Biochemist: The target is FlgN from Clostridia, or possibly one domain of it. Its sequence: MEEIIRFLTEYTEALEAMEQKQVEKLGLLMTRELDKVEQTIMIQQAMDKKLESLEQKRQELFAAHGLDGKTLKEIAESMDGVRQKELLELYRRIDGAIGNIQYYNKKAEMIAKSELERMGIDSRMMGNPTGIYGRPSIQKGSKLEKKA

The starting design, an 80-residue minibinder: MKRLERAYERLEELYKLYSSGSYSEKVLSALDFALEIVDRIKRRKDESGSSSSDSDMEFAAFLAIFIISEVILDEKLEPR

Here is the predicted structure of the unmutated complex.
């Protein structure tokens, strides 16, 4: 039980640190400088790799304690007293951090899409000479019907 | 170009990150979109020598890769 709480504390703190990195990402993206945009990609990929690592460790740790398939809320409800309260607080912090990360992530995505549209390179821009037709994964209406 | 090679490297890293699981249609579509932009930059450099146009196209390629990374992160954070 102490091992699980220690891990979930690490997980929570990692998510809260990623929340702060989202603000850094937005700042770099807003510069419109190529090297800064490349930095945002590196920041994002580092976060993706960290999340993958944490999720793998979570699955292994939960399985080792017979908790495979249980949610954090279910685990907390199976405990009492101080442990239950501690786990529920970690649950709230995780949920809040995820919500904030998603909020900032959506903002960054909107900014990046807007910049692509201003440059005429987004597949939605009909005057864009992108020129490649028939790729199934990119067929989003008439956006890819621009002349080659 | 070193930037174009870095764009391909970033795409490869994204592919490796998710290669052990099934990709959503949104991630696959975004990967194909980013490949189209990178390929277009390559063709445009071959046809034209305009450096300001090349810089804008490289910027667009990295923005497309950034959007893919955002879609992937969003999917990792949404339990479904």
């Amino acid at each position: 039980m102490e091992e699980i709480i220690r891990f979930l504390t690490e997980y929570t703190e990692a998510l809260e640190a990623m929340e702060q990195k989202q603000v850094e990402k937005l700042g770099l993206l807003m510069t419109r400088e190529l090297d800064k945009v490349e930095q945002t990609i590196m920041i994002q990929q580092a976060m993706d790799k960290k999340l993958e690592s944490l999720e793998q460790k979570r699955q292994e740790l939960f399985a080792a304690h017979g908790l495979d398939g249980k949610t954090l809320k279910e685990i907390a409800e199976s405990m009492d007293g101080v442990r239950q309260k501690e786990l529920l607080e970690l649950y709230r912090r995780i949920d809040g951090a995820i919500g904030n990360i998603q909020y900032y992530n959506k903002k960054a995505e909107m900014i990046a899409k807007s910049e692509l549209e201003r440059m005429g390179i987004d597949s939605r821009m009909m005057g864009n000479p992108t020129g490649i037709y028939g790729r199934p994964s990119i067929q989003k209406g008439s956006k890819l019907e621009k002349k080659a | 170009m070193k930037r174009l090679e870095r764009a391909y490297e970033r795409l490869e890293e994204l592919y490796k990150l998710y290669s052990s699981g099934s990709y959503s249609e949104k991630v696959l579509s975004a990967l194909d979109f980013a490949l189209e932009i990178v390929d277009r930059i390559k063709r445009r450099k071959d046809e034209s020598g305009s450096s300001s146009s090349d810089s804008d196209m490289e910027f667009a390629a990295f923005l497309a890769i950034f959007i893919i990374s955002e879609v992937i992160l969003d999917e990792k954070l949404e339990p479904r």

What is the site like?

Structural biologist: Several target helices and a neighbouring loop present a mix of hydrophobic and polar side chains, mainly to binder helix 3. Nothing here is measured: the structures and all effects on binding are computed.

Biochemist: One mutant changes L to N at position 14 and E to L at position 70. L14 grazes target Q45, while E70 salt-bridges target K25 and hydrogen-bonds to N105. Does that improve or spoil binding?

Structural biologist: Neither, in the prediction, so the start remains the working design. N14 stays peripheral, and L70 packs against target Q44, N105, A108 and E109, perhaps offsetting the lost polar bonds.

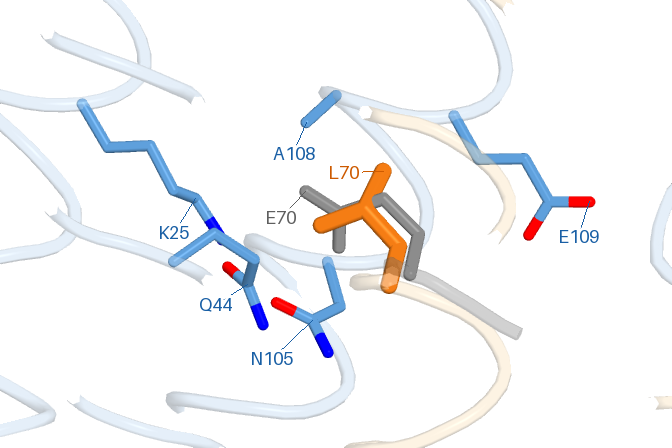
E to L at position 70 near target K25 and N105, with the old side chain gray, the new orange and target residues blue. In every panel, a dashed line is a polar contact in that particular model; only those that persist from model to model count as bonds in the text.

Biochemist: F66 lies against target K25, L29, T40, I41, A108 and A112. Is F to V at position 66 an upgrade?

Structural biologist: More of a predicted sidegrade. V66 retains only target L29, and the contacts don't explain why that costs so little.

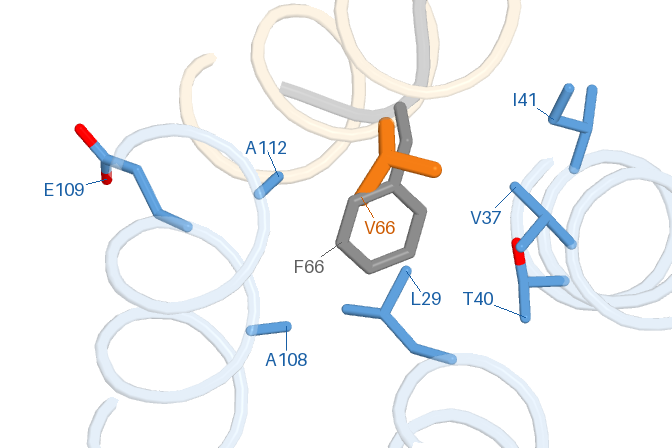
F to V at position 66, with target L29, T40, I41 and A112.

Biochemist: R40, in helix 2, has no steady partner. Is R to E at position 40 worth synthesizing for tighter binding?

Structural biologist: Probably not; predicted binding looks unchanged. E40 finds no partner either, so the charge reversal presumably goes unnoticed.

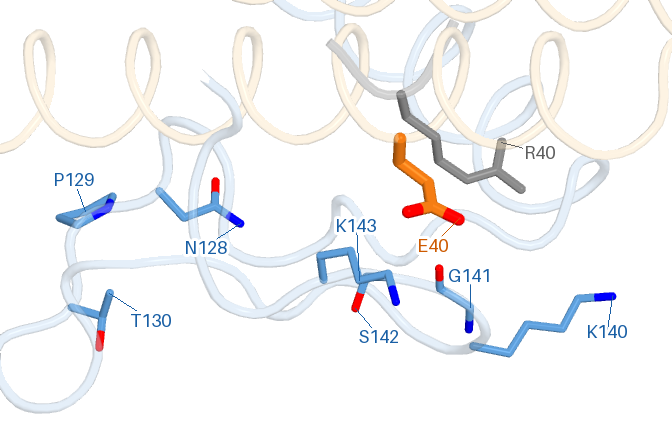
R to E at position 40, with target K140 and K143.

Biochemist: S29 also lacks a steady contact. How would S to E at position 29 change the interaction?

Structural biologist: The model suggests it wouldn't. E29 merely brushes target S137, apparently too little to matter.

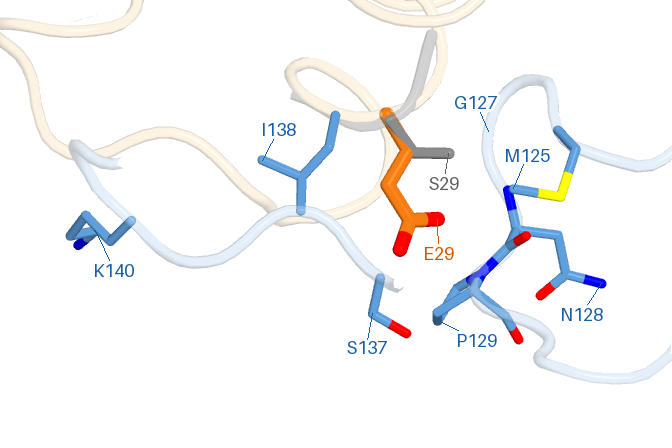
S to E at position 29, with target P129 and S137.

Biochemist: L77 rests on target I98, I101 and Q102. How do you rate L to M at position 77?

Structural biologist: Neutral, by prediction. M77 keeps all three and adds a backbone hydrogen bond to Q102. Either medium-sized hydrophobic residue seems to fit.

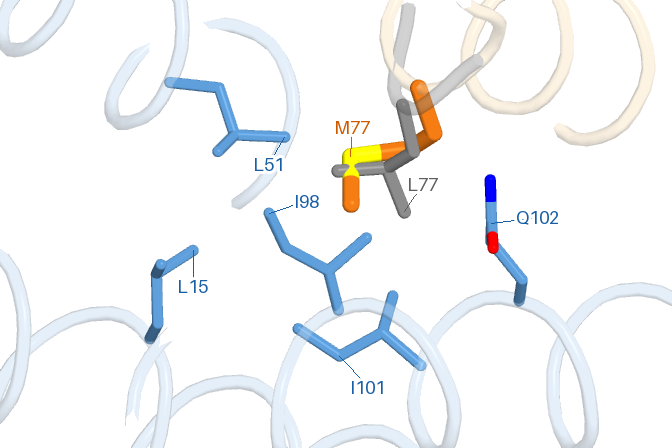
L to M at position 77, with target I98, I101 and Q102.

Biochemist: A64 grazes target L116, and E70 still engages target K25 and N105. Can A to L at position 64, with E to A at position 70, be regarded as beneficial?

Structural biologist: Yes, the predicted gain is large, and this becomes the working design. L64 packs against target L116 and M126. A70 gives up the salt bridge, keeps the backbone bond to N105 and touches E109. The pose shifts, bringing binder F33, E36 and I37 onto target P136. More buried hydrophobic surface is a plausible cause, but neither mutation is isolated.

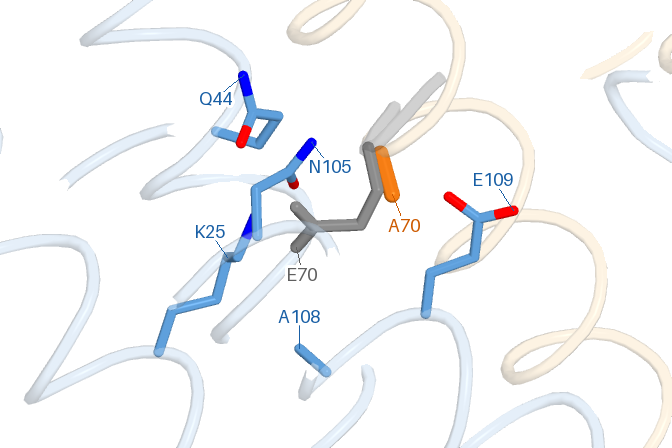
E to A at position 70, with target K25, N105 and E109.

Biochemist: F59 covers target R32, L34, V37 and M119, and L73 lies on target N105. Does F to V at position 59, with L to T at position 73, help or hurt?

Structural biologist: It is predicted to hurt, so we keep the working design. V59 loses target R32 and V37, while T73 hydrogen-bonds to target Q44 and D48. Those bonds may not repay the lost packing, though either mutation could be responsible.

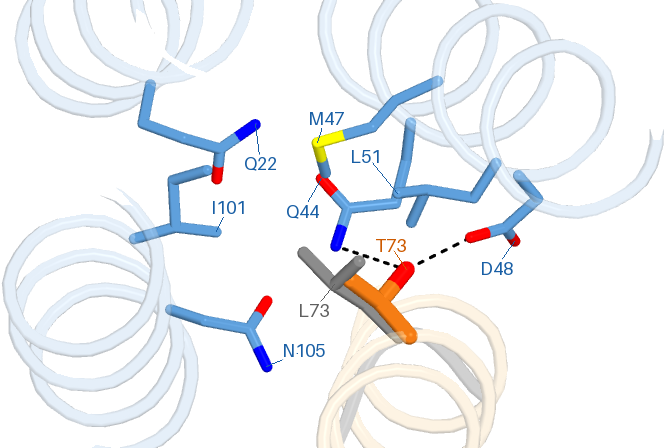
L to T at position 73, with target Q44, D48 and N105.

Biochemist: R10 skims target Q45, and R80 salt-bridges target E55. Is R to T at position 10, with R to K at position 80, an upgrade?

Structural biologist: The model calls it a sidegrade. T10 still skims Q45, K80 has no steady partner, and helix 2 loses its packing on target P136. A salt bridge at the chain's end may be worth little.

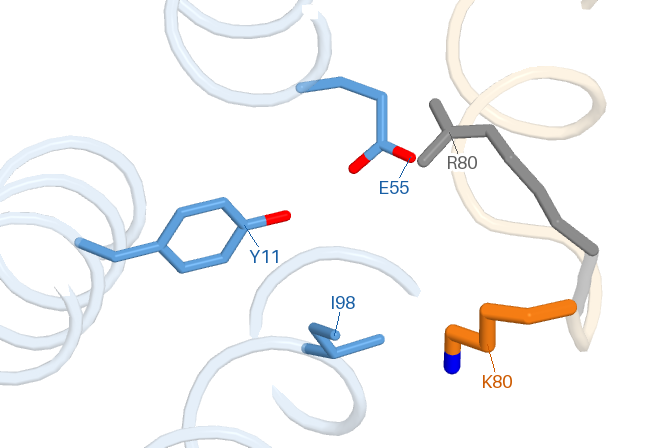
R to K at position 80, with target E55.

Biochemist: D74 only brushes target N105. Is D to F at position 74 worth making?

Structural biologist: No, predicted binding is far worse. The model cannot place this mutant confidently, so there are no contacts to interpret. A bulky ring might not suit this polar edge.

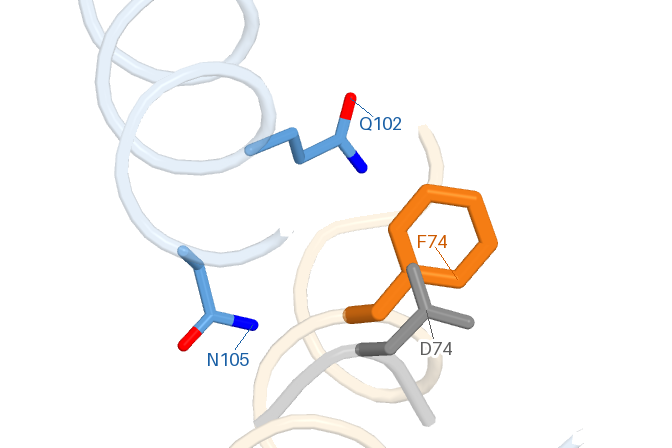
D to F at position 74, with target Q102 and N105.

Biochemist: S69 touches target Q44. What would S to Q at position 69 do to the interaction?

Structural biologist: Strengthen it, by prediction, and it joins the working design. Q69 packs on target I41 and Q44 and hydrogen-bonds to the backbone of that I41. The longer side chain probably reaches a partner that serine cannot.

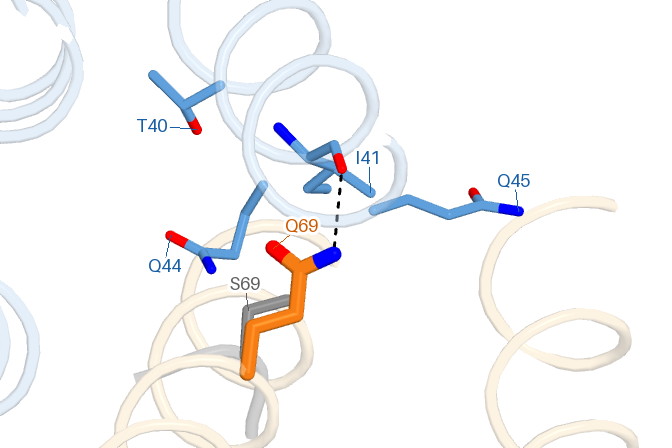
S to Q at position 69, with target I41 and Q44.

Biochemist: I37 contacts target I121, P136 and S137; I67 contacts target A112, K113, L116 and M126. Rate I to L at position 37 together with I to V at position 67.

Structural biologist: Harmful, the model says, so we leave both. The pose shifts, L37 has no steady contact, and V67 keeps only target A112 and K113. Binder F33 also loses target I121 and S123, suggesting a loosened hold on the loop.

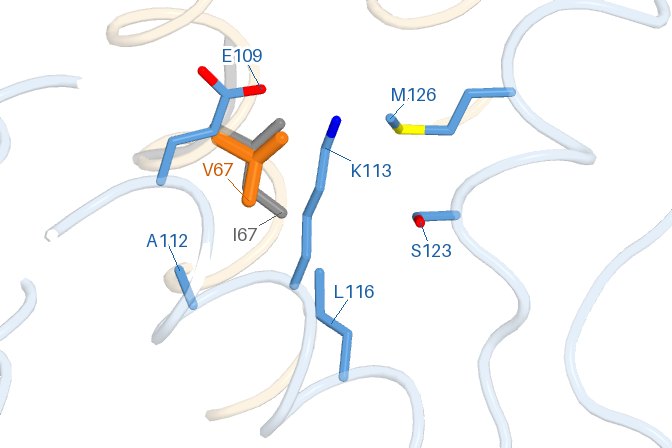
I to V at position 67, with target A112, K113, L116 and M126.

Biochemist: F33 sits against target I121, S123, M126 and P136. Is F to V at position 33 beneficial?

Structural biologist: No, it is predicted to be detrimental. V33 reaches only M126, and binder E36 and I37 come off target P136. The ring probably holds the loop against helix 2.

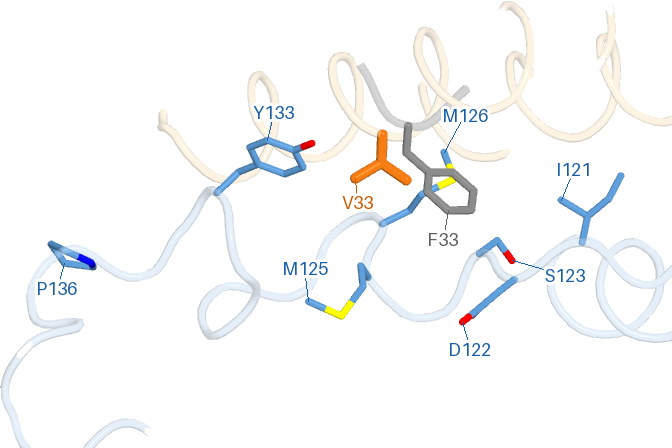
F to V at position 33, with target I121, S123, M126 and P136.

Biochemist: The binder's own I41 lightly touches target I121, I138 and L144. Does I to L at position 41 improve or spoil binding?

Structural biologist: It is predicted to improve it, and the working design takes it. L41 packs against target I138 and L144. Leucine branches farther from the backbone, which may turn a glancing touch into a fit.

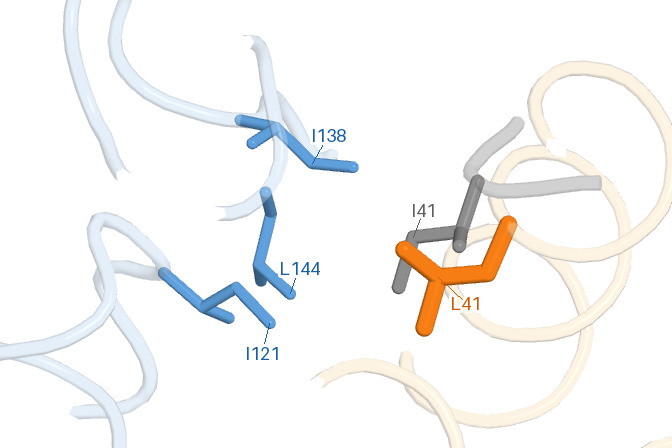
I to L at position 41, with target I121, I138 and L144.

Biochemist: R40 now hydrogen-bonds to the backbone of target P136. Is R to Q at position 40 an upgrade?

Structural biologist: A computed sidegrade, so R stays. Q40 makes the same bond, which apparently needs no positive charge.

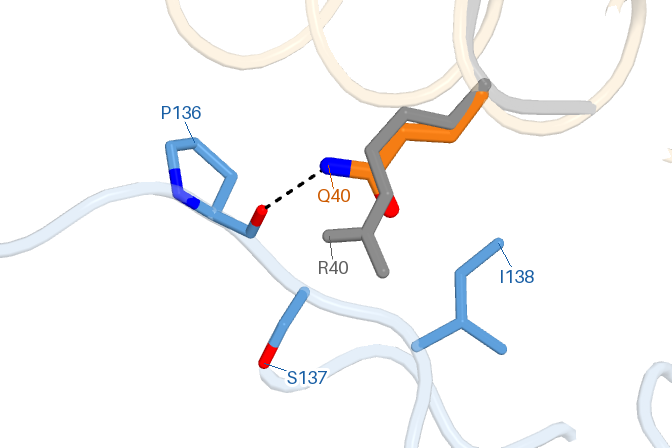
R to Q at position 40, with target P136.

Biochemist: Would that R to Q at position 40 be worth synthesizing alongside F to Y at position 59? F59 still covers target R32, L34, V37 and M119.

Structural biologist: Probably not; modelled binding is about the same. Q40 keeps its bond, and Y59 keeps all four contacts while hydrogen-bonding to target E115. That bond may only replace one with water.

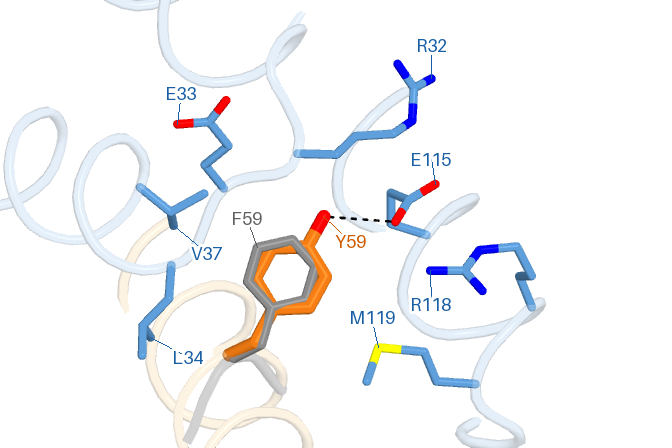
F to Y at position 59, with target L34, E115 and M119.

Biochemist: R44 salt-bridges target E145, and F62 packs on target L34, E38 and I41. How would R to K at position 44, with F to H at position 62, change things?

Structural biologist: Little change is predicted. K44 preserves the bridge, and H62 preserves the packing and hydrogen-bonds to target E38, though binder R6 loses its bridge there. Keeping a positive charge and a ring seems sufficient.

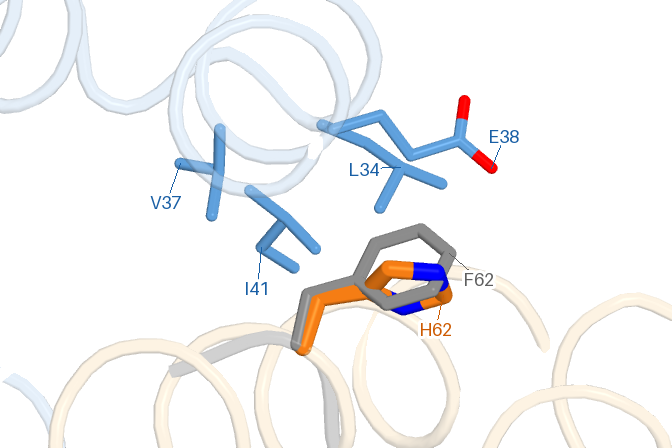
F to H at position 62, with target L34, E38 and I41.

Biochemist: Rate I to V at position 67 alone, where isoleucine meets target A112, K113, L116 and M126.

Structural biologist: Neutral in the model. Of those, V67 loses only L116. That points to position 37 for the earlier pair's decline, although the working design has since changed.

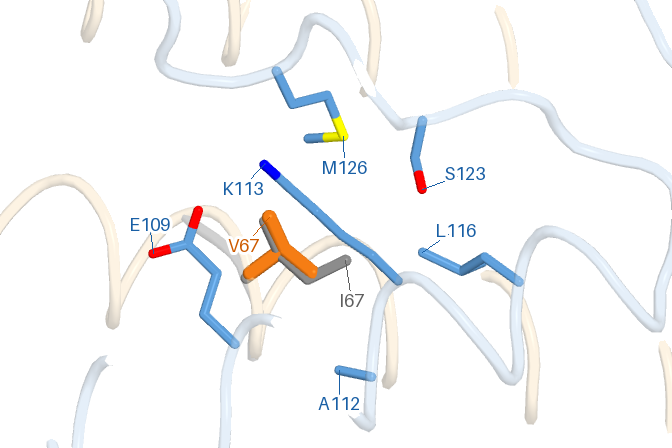
I to V at position 67, with target L116 and M126.

Biochemist: F33 has its four loop-region contacts, and I68 rests on target M126. Can F to M at position 33, with I to F at position 68, be considered beneficial?

Structural biologist: No, the predicted loss is large. M33 touches only target M125 and M126, and F68 scarcely reaches M126. Binder E36 and R40 lose target P136, and R44 loses its salt bridge. That echoes valine at 33, but F68 may share the blame.

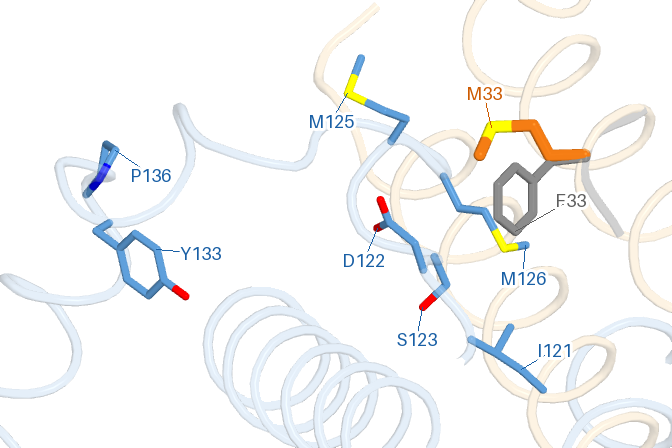
F to M at position 33, with target I121, M125, M126 and P136.

Biochemist: I65 packs on target I41. Does I to V at position 65 help or hurt?

Structural biologist: Neither, by prediction, so I65 stays. V65 keeps the contact, suggesting the extra carbon is dispensable.

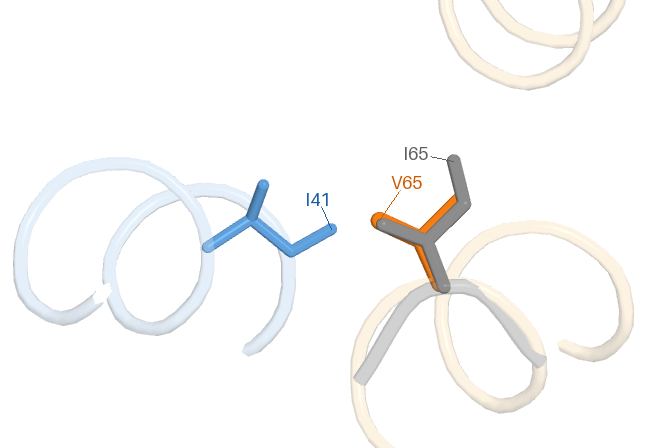
I to V at position 65, with target I41.

Biochemist: Which design comes out best?

Structural biologist: The one carrying I to L at position 41, A to L at position 64, S to Q at position 69 and E to A at position 70. Its predicted binding is far better than the start's, with a confidently modelled interface. Its sequence: MKRLERAYERLEELYKLYSSGSYSEKVLSALDFALEIVDRLKRRKDESGSSSSDSDMEFAAFLLIFIIQAVILDEKLEPR

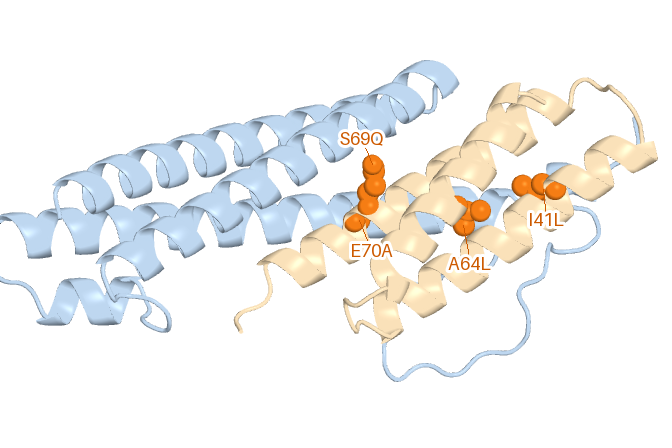
The final complex, with the target pale blue, the binder pale orange and side chains that differ from the start as orange spheres.

Biochemist: So what does this target want from a binder?

Structural biologist: The predictions favor hydrophobic packing from two helices. On binder helix 2, they prefer F33 and probably I37 against target I121 and P136, and L41 against target I138 and L144. On helix 3, they favor L64 against target L116 and M126, in combination with A70, plus Q69 reaching the target backbone and probably an aromatic ring at 59.

Binder positions 40, 44, 62, 65, 67 and 77 tolerate the modest changes tried, and even 66 accepts valine. Extra hydrogen bonds do not reliably bring a predicted gain. The predictions argue against losing the ring at 33 or putting phenylalanine at 74, and, less certainly because they came in pairs, against L37, V59, F68 and T73.